# Side-chain substitutions in a nanobody against a Bacillaceae glutaredoxin domain

How can a single loop satisfy a surface that mixes polar side chains, hydrophobic patches and exposed backbone? Every polar group it buries needs a partner to replace the lost water, and every nonpolar group needs a place to fit. This is the problem posed by our target, a glutaredoxin domain-containing protein from Bacillaceae. Nothing here is measured in a laboratory: both the structures and the effects of substitutions are computed.

Target: MSTSIIVYTQQSCSHCHRQMEWMNKKHIPFEERDISNEDCRNEFLDLEGKGTPLTLLKSKNTNEIITGFNEKMLAKRLLLD

Starting nanobody: EVQLLESGGGLVQPGGSLRLSCAASGRVDSIASLAWFRQAPGKERELVSEIDRDGSTNYADSVKGRFTISRDNSKNTLYLQMNSLKPEDTAVYYCNAVVDDENMFLFYWGQGTLVTVSS

This is the structural model for those sequences.
């Protein structure tokens, strides 16, 4: 089963925009959740999120969180072009 | 790293006023925005108001016209002037700083200050 990817973001966050652009260029599908929305913000806080972008990798057995635009770790965890 | 310390909470009658303060220390030059959140018993933490580096402000609909956010850059202090207080405003109020750091916007929180609006 495939891994779903959620990226929690803020509109003012330049690092969020840089990460999403990088993911688009690499053809990595993801769902953006802007924490200006109350429900998305509550999810982010329930995850004990320390900052944005926050990338949640959901698989059947595990959830993995990557905080910040850590390009090296994202590339390692995700398929590269 | 940023440290935040709230003060100014207390017990006040409906219709009254309080002024909350939040003193910021540490890497204050890196703060991108400051905000007040609140959490009432049994409810989710919600955004009350925020102010960005440019001085632009935003308010929750429930406090618009009653609350005023401001900052004093010389003291690195965030304020929330709360007027026309209602029992529904009863909550722990948290100061929040968003810091631009390398590859992320980091969130820092204060310990909170309790505001009780009751007769």
């Amino acid at each position: 089963m495939s891994t779903s990817i959620i990226v929690y973001t803020q509109q003012s966050c330049s690092h969020c925009h840089r990460q999403m652009e990088w993911m688009n260029k690499k053809h990595i599908p993801f769902e953006e959740r802007d924490i200006s929305n109350e429900d998305c913000r509550n999810e982010f806080l329930d995850l004990e999120g320390k900052g944005t972008p926050l990338t949640l990798l959901k698989s059947k057995n595990t959830n993995e969180i990557i905080t910040g635009f850590n390009e090296k770790m994202l590339a390692k965890r995700l398929l590269l072009d | 790293e940023v440290q935040l310390l709230e003060s100014g909470g207390g017990l006040v009658q409906p219709g009254g006023s309080l002024r909350l303060s939040c003193a910021a220390s540490g890497r204050v030059d890196s703060i991108a925005s400051l905000a007040w959140f609140r959490q009432a018993p049994g409810k989710e933490r919600e955004l009350v108001s925020e102010i960005d580096r440019d001085g632009s402000t935003n308010y929750a609909d429930s406090v618009k016209g009653r609350f005023t956010i401001s900052r004093d850059n010389s003291k690195n202090t965030l304020y929330l002037q709360m007027n026309s207080l209602k029992p529904e405003d009863t909550a722990v109020y948290y100061c929040n700083a968003v810091v631009d750091d390398e590859n992320m916007f980091l969130f820092y929180w204060g310990q909170g200050t309790l505001v009780t609006v009751s007769s």

Numbering is sequential along each chain, without an antibody numbering scheme. The nanobody binds mainly through its CDR3 loop, where all the substitutions lie, while framework residues F37 and E44 rest against target R41 and N42. Each step modifies the running best, initially the starting nanobody, and is compared with it.

1. We begin with D101→L and E102→P. D101 only grazes target H15, while E102 forms a backbone hydrogen bond with it. For this variant, the predicted affinity improves, and both substitutions are carried forward. L101 now makes the backbone bond to H15, which P102 hardly reaches. Binder N103 gains a hydrogen bond to target R18, and binder L106 packs against target K50. Proline may stiffen the loop, or shedding two acids may help, but the contributions cannot be separated.

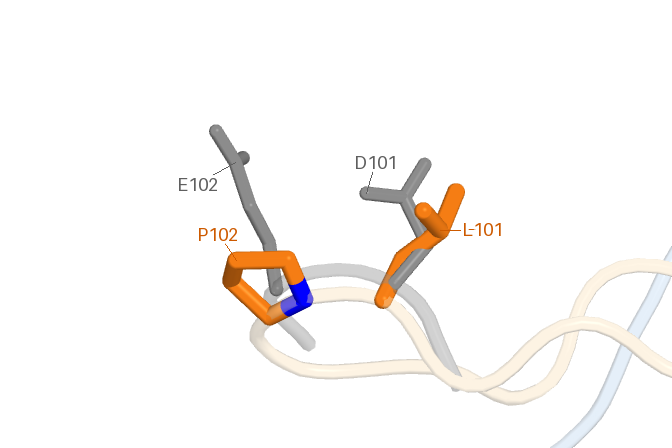
D101→L and E102→P, with no target residue near enough to draw; close-ups show old side chains in gray, new ones in orange and target residues in blue. Throughout, dashed lines are the polar contacts of just the one model drawn; a bond that most other predictions lack is treated as absent in the text.

2. Next come D100→E and F105→H. D100 hydrogen-bonds to target H15, while F105 packs against target S12, C13 and H15 and pairs its backbone with that of T52. Once these are introduced, the nanobody is predicted to bind far more weakly. E100 finds no stable partner. H105 keeps C13 and T52 and hydrogen-bonds to target Q10, but loses S12 and H15. Either the longer acid or the more polar ring could be responsible.

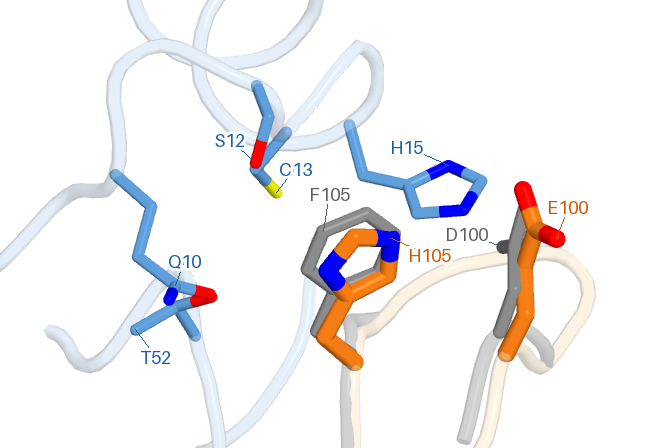
D100→E and F105→H, with target Q10, S12, C13, H15 and T52.

3. This step combines N103→G and F107→L. N103 hydrogen-bonds to target H15 and R18, and both packs and pairs backbones with F69. F107 lies against target Q10, I35, F44, K50 and G51, with a backbone bond to K50. Under this variant, interaction with the target is expected to be disfavoured. Only the backbone bonds to F69 and K50 survive. Leucine may be too small for the ring's pocket, though glycine could also loosen the loop.

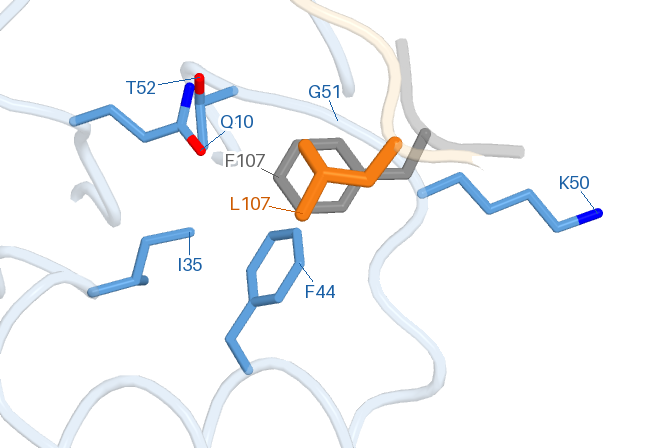
F107→L, with target Q10, I35, F44, K50, G51 and T52.

4. L101→Y and L106→P replace the leucines that make a backbone bond to target H15 and pack against target K50, respectively. In the model, this variant looks like a much worse binder than the running best. Y101 keeps its bond, P106 merely brushes K50 and G51, and binder F105 loses target S12. Proline may distort the stretch between two backbone-paired residues, but the tyrosine cannot be excluded as a cause.

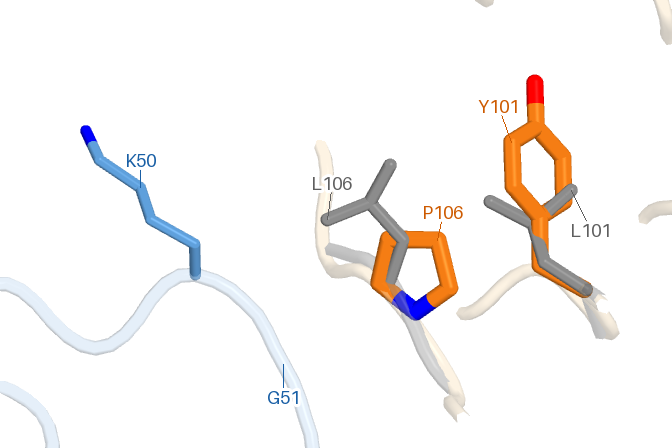
L101→Y and L106→P, with target K50 and G51.

5. F105→L removes the ring that lies against target S12, C13 and H15. For this variant, the predicted affinity declines sharply. L105 keeps C13, H15 and the backbone bond to T52 but loses S12, and binder F37 and N103 let go of target R41 and R18. Hydrophobicity alone seems insufficient, perhaps because a broad, flat ring seats the loop better.

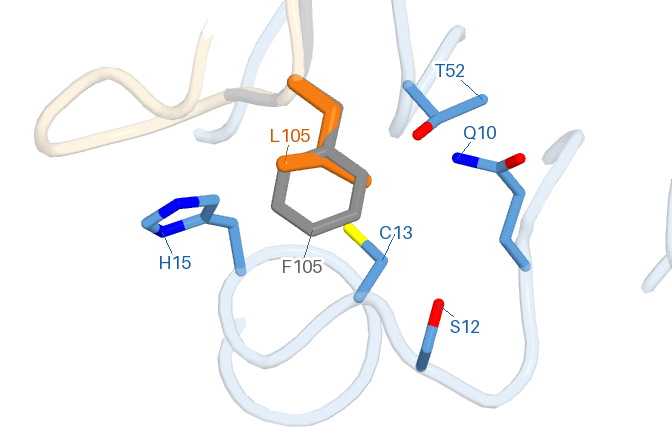
F105→L, with target Q10, S12, C13, H15 and T52.

6. N103→R replaces the asparagine that contacts target H15, R18 and F69. Once it is introduced, the nanobody is predicted to bind neither more tightly nor more weakly, and it is not carried forward. R103 loses the H15 and R18 bonds, keeps both kinds of contact with F69 and reaches target N70. Framework L47 also meets target R41. The lost bonds may be worth little, or the new packing may offset them.

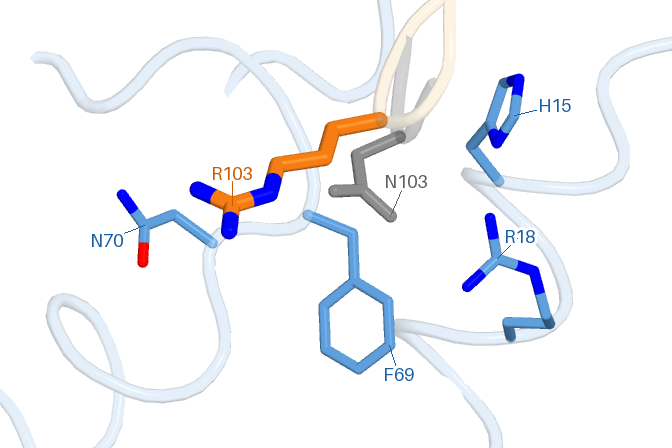
N103→R, with target H15, R18, F69 and N70.

7. L101→T puts a small polar residue where leucine makes a backbone bond to target H15. Under this variant, the modelled interaction is essentially unaffected, so leucine stays. T101 makes the same bond, which suggests that the side chain matters little to it. Nearby, binder M104 gains target G51, while binder N103 loses its R18 bond and its packing on F69.

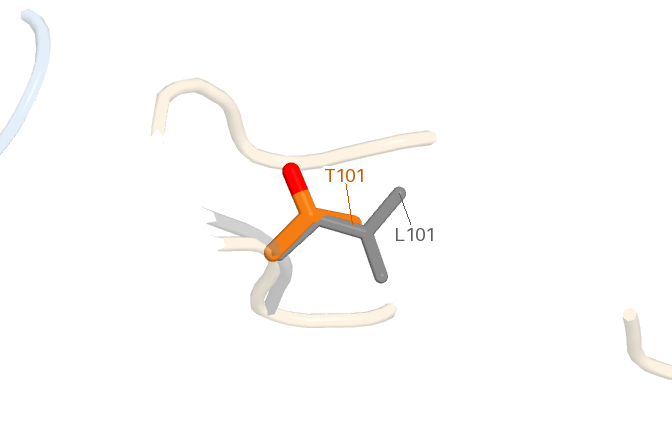
L101→T, with no target residue near enough to draw.

8. N103→A and F107→S shorten the residue that contacts target H15, R18 and F69 and the one that packs around target I35 and F44. This variant looks, by prediction, like a far worse binder than the running best. The model cannot place it reliably, so there are no new contacts to interpret. A small hydroxyl is probably a poor replacement for the ring, although neither substitution is isolated.

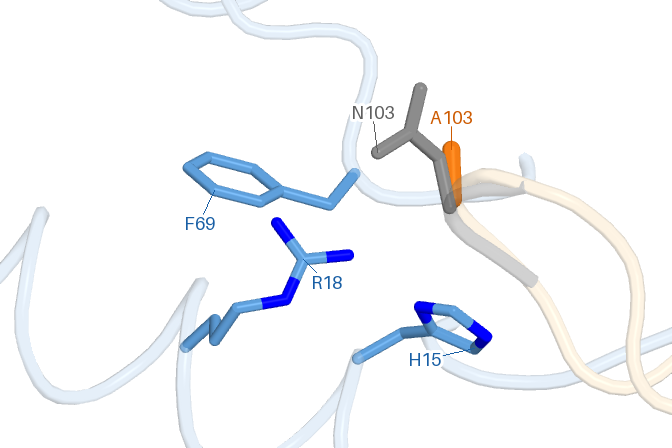
N103→A, with target H15, R18 and F69.

9. D100→G removes the side chain that hydrogen-bonds to target H15. For this variant, the computed affinity declines steeply. G100 has no lasting contact, and binder F37, N103 and F105 lose target R41, R18 and S12, respectively. Such scattered losses suggest that the aspartate helps position the whole loop.

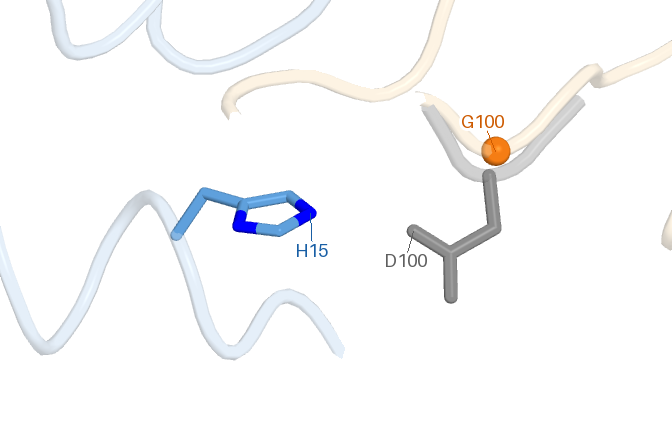
D100→G, with target H15.

10. F105→P replaces the ring that contacts target S12, C13 and H15, at the position whose backbone pairs with T52. Once proline is introduced, the nanobody is predicted to be a much weaker binder. No trustworthy binding geometry emerges. Proline lacks both an aromatic face and a backbone NH, so it plausibly disrupts packing and pairing together.

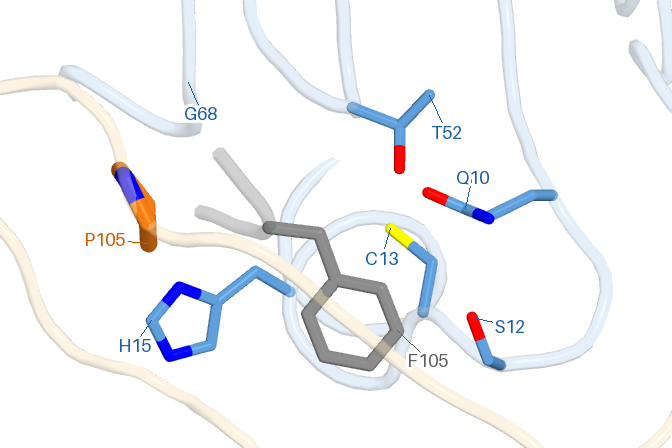
F105→P, with target Q10, S12, C13, H15, T52 and G68.

11. D100→L exchanges the hydrogen-bonding partner of target H15 for a nonpolar side chain of similar shape. Under this variant, interaction is predicted to be strongly disfavoured. The position of the nanobody becomes uncertain. Since filling the space does not suffice, the likely requirement is a group that can hydrogen-bond with the histidine.

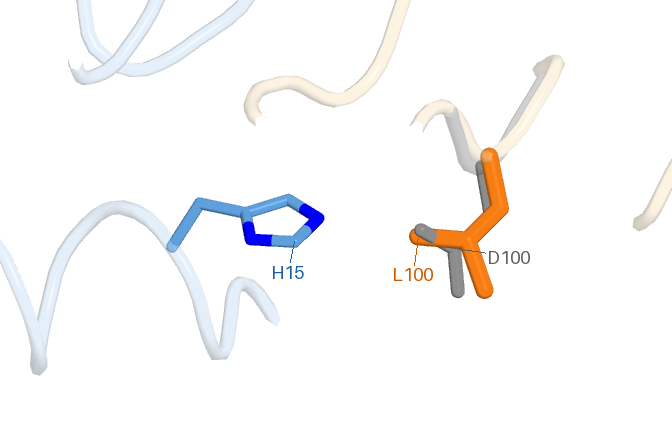
D100→L, with target H15.

12. L106→A trims the side chain that packs against target K50. The modelled variant looks like a better binder than the running best and takes its place. A106 only skims K50 and G51, and binder F107 also stops packing on K50. The contacts do not explain the gain. Alanine may relieve crowding while leaving the backbone freer than proline would.

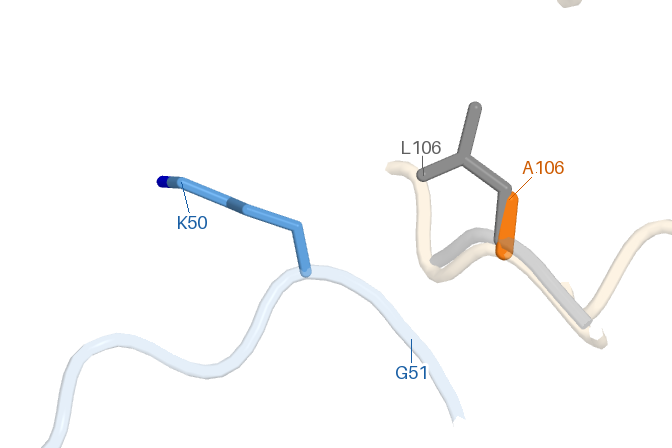
L106→A, with target K50 and G51.

13. F105→L is now tried alongside A106, again replacing the ring against target S12, C13 and H15. For this variant, the predicted affinity declines. L105 retains only its packing on C13 and its backbone bond to T52. The penalty is milder than in step 5, but its recurrence suggests that leucine covers this patch poorly with either neighbour.

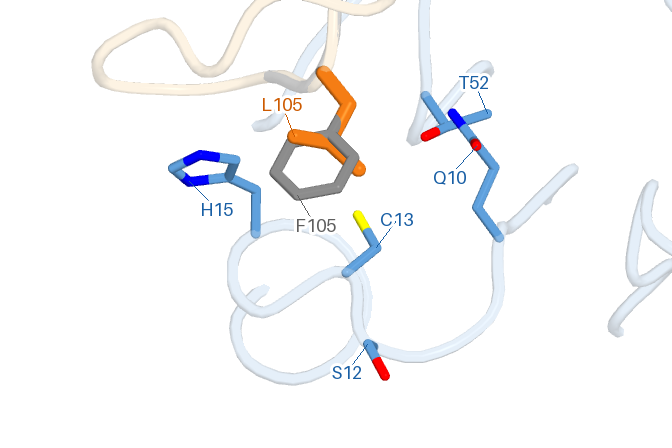
F105→L alongside A106, with target Q10, S12, C13, H15 and T52.

14. D100→I puts a branched hydrocarbon in place of the acid bonded to target H15. Once it is introduced, the nanobody is expected to become a weaker binder. I100 makes no persistent contact with the target. Like glycine and leucine, isoleucine cannot supply the side-chain hydrogen bond, the simplest explanation for all three results.

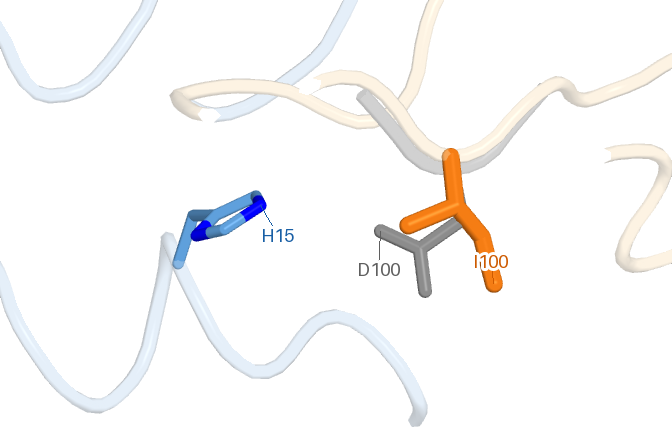
D100→I, with target H15.

15. F107→W enlarges the ring that packs against target Q10, I35 and F44, at the position backbone-bonded to K50. Under this variant, interaction is predicted to be favoured, and it becomes the running best. W107 keeps all these contacts and adds a hydrogen bond to Q10. Binder F105 now packs on Q10 too, while framework E44 loses a hydrogen bond to target N42. Tryptophan probably suits this pocket because it offers a large nonpolar face to the isoleucine and phenylalanine and a ring NH to the glutamine.

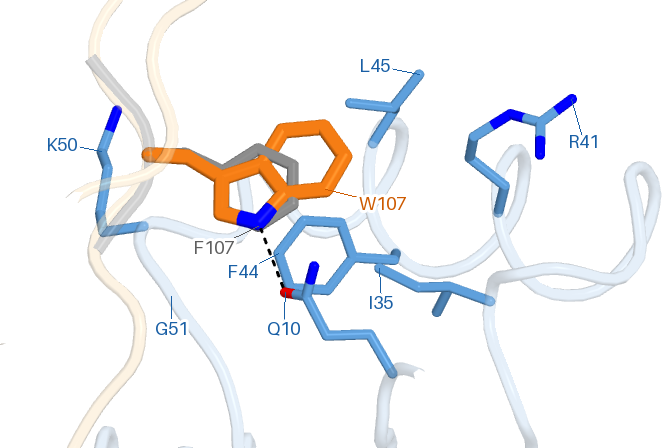
F107→W, with target Q10, I35, R41, F44, L45, K50 and G51.

16. F105→I replaces a ring that now touches target Q10, S12, C13 and H15. This variant looks like a worse binder than the running best, according to the prediction. I105 keeps Q10, C13 and the T52 backbone bond but loses S12 and H15. Binder W107 trades packing on target Q10 for L45. Again, an aliphatic side chain seems unable to span the patch.

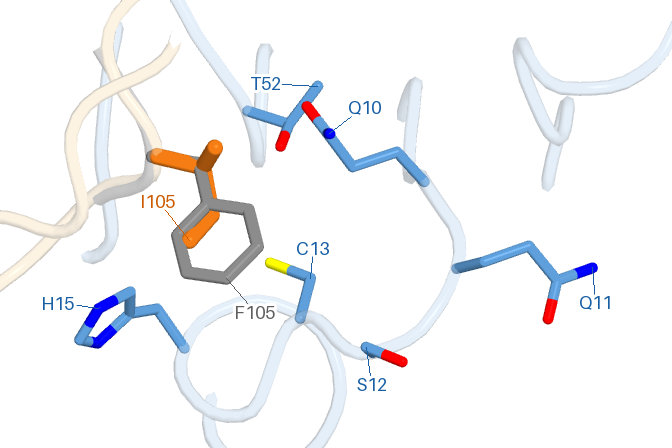
F105→I, with target Q10, Q11, S12, C13, H15 and T52.

17. F105→W places a larger ring at the position contacting target Q10, S12, C13 and H15. For this variant, the predicted affinity holds steady, so phenylalanine stays. W105 keeps Q10, S12, C13 and the T52 bond but loses H15, and binder W107 gains target L45. Packing on H15 thus seems dispensable here. Both tolerated rings reach S12, which leucine and isoleucine miss.

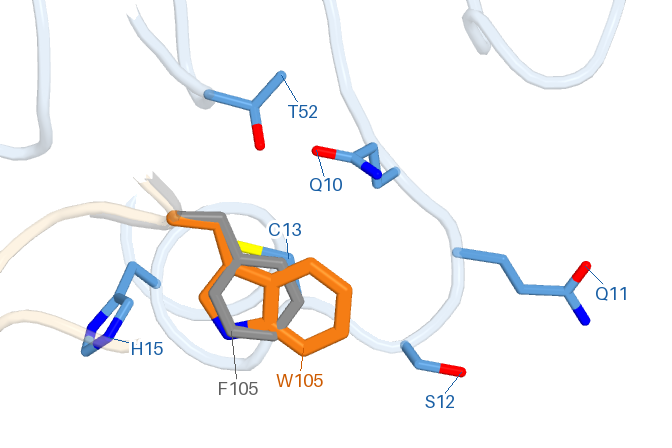
F105→W, with target Q10, Q11, S12, C13, H15 and T52.

18. L101→I and N103→K come together. L101 makes its backbone bond to target H15, while N103 by now contacts only target F69, through packing and backbone pairing. Once both are introduced, the nanobody is predicted to be neither a tighter nor a weaker binder, and neither is kept. I101 and K103 reproduce these contacts, though framework E44 leaves target N42. Both positions appear permissive, probably because their hydrogen bonds use the backbone.

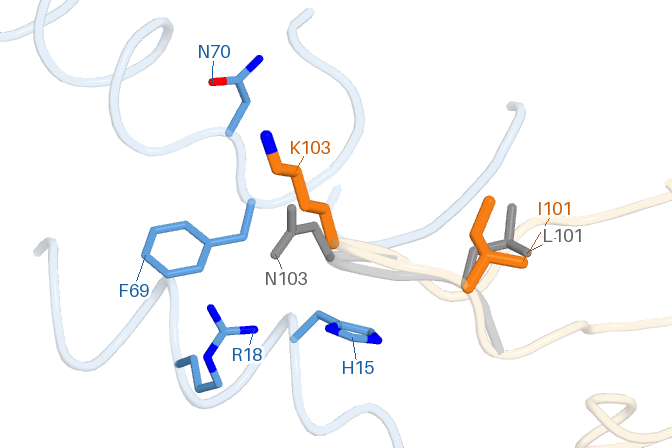
L101→I and N103→K, with target H15, R18, F69 and N70.

19. D100→E and N103→S alter the residues that hydrogen-bond to target H15 and lie against target F69, respectively. Under this variant, the computed interaction is disfavoured. E100 only brushes target S14 and H15, while S103 keeps the backbone bond to F69 without the packing. As in step 2, glutamate misses the histidine bond, perhaps because it is too long, but serine may share the responsibility.

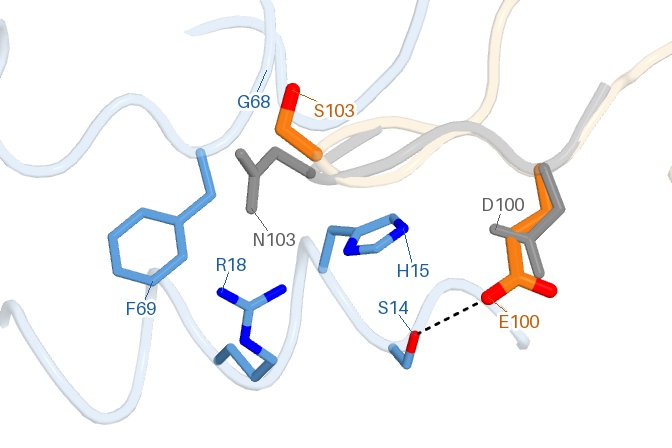
D100→E and N103→S, with target S14, H15, R18, G68 and F69.

The best design overall comes from step 15 and carries D101→L, E102→P, L106→A and F107→W. It is predicted to bind far better than the starting nanobody, and its interface is modelled with confidence.

Final nanobody: EVQLLESGGGLVQPGGSLRLSCAASGRVDSIASLAWFRQAPGKERELVSEIDRDGSTNYADSVKGRFTISRDNSKNTLYLQMNSLKPEDTAVYYCNAVVDLPNMFAWYWGQGTLVTVSS

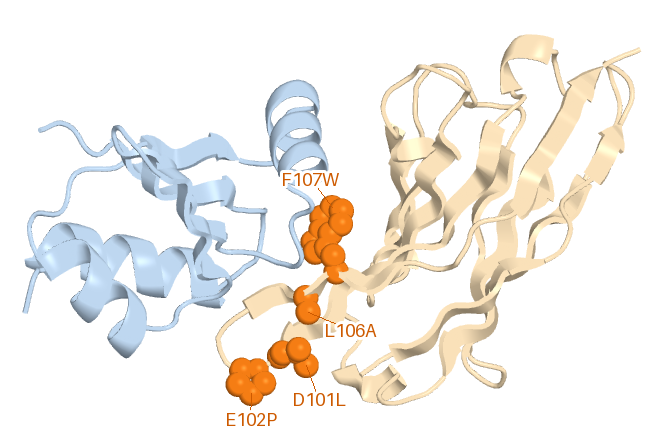
The final complex, with the target in pale blue, the nanobody in pale orange and side chains that differ from the start as orange spheres.

What does this target want from a binder? The predictions favour a loop whose backbone pairs with target F69, T52 and K50 through binder positions 103, 105 and 107, with three side chains carrying the interface. Position 100 calls for aspartate, to hydrogen-bond with target H15. Position 105 calls for phenylalanine or tryptophan, lying across target Q10, S12 and C13. Position 107 does best with tryptophan, which packs against target I35 and F44 and hydrogen-bonds to Q10.

Around these, the predictions favour alanine over leucine at 106, and the leucine and proline pair over the original acids at 101 and 102. Position 101 also accepts threonine, and 103 accepts arginine. Binder M104, against target T67 and G68, and the framework contacts are never varied, so their importance is untested.

The predictions argue against glycine or hydrocarbon side chains at 100, and against aliphatic residues or proline at 105. Glutamate at 100, histidine at 105, proline at 106 and smaller residues at 107 also deserve caution, although each appears only alongside a second substitution.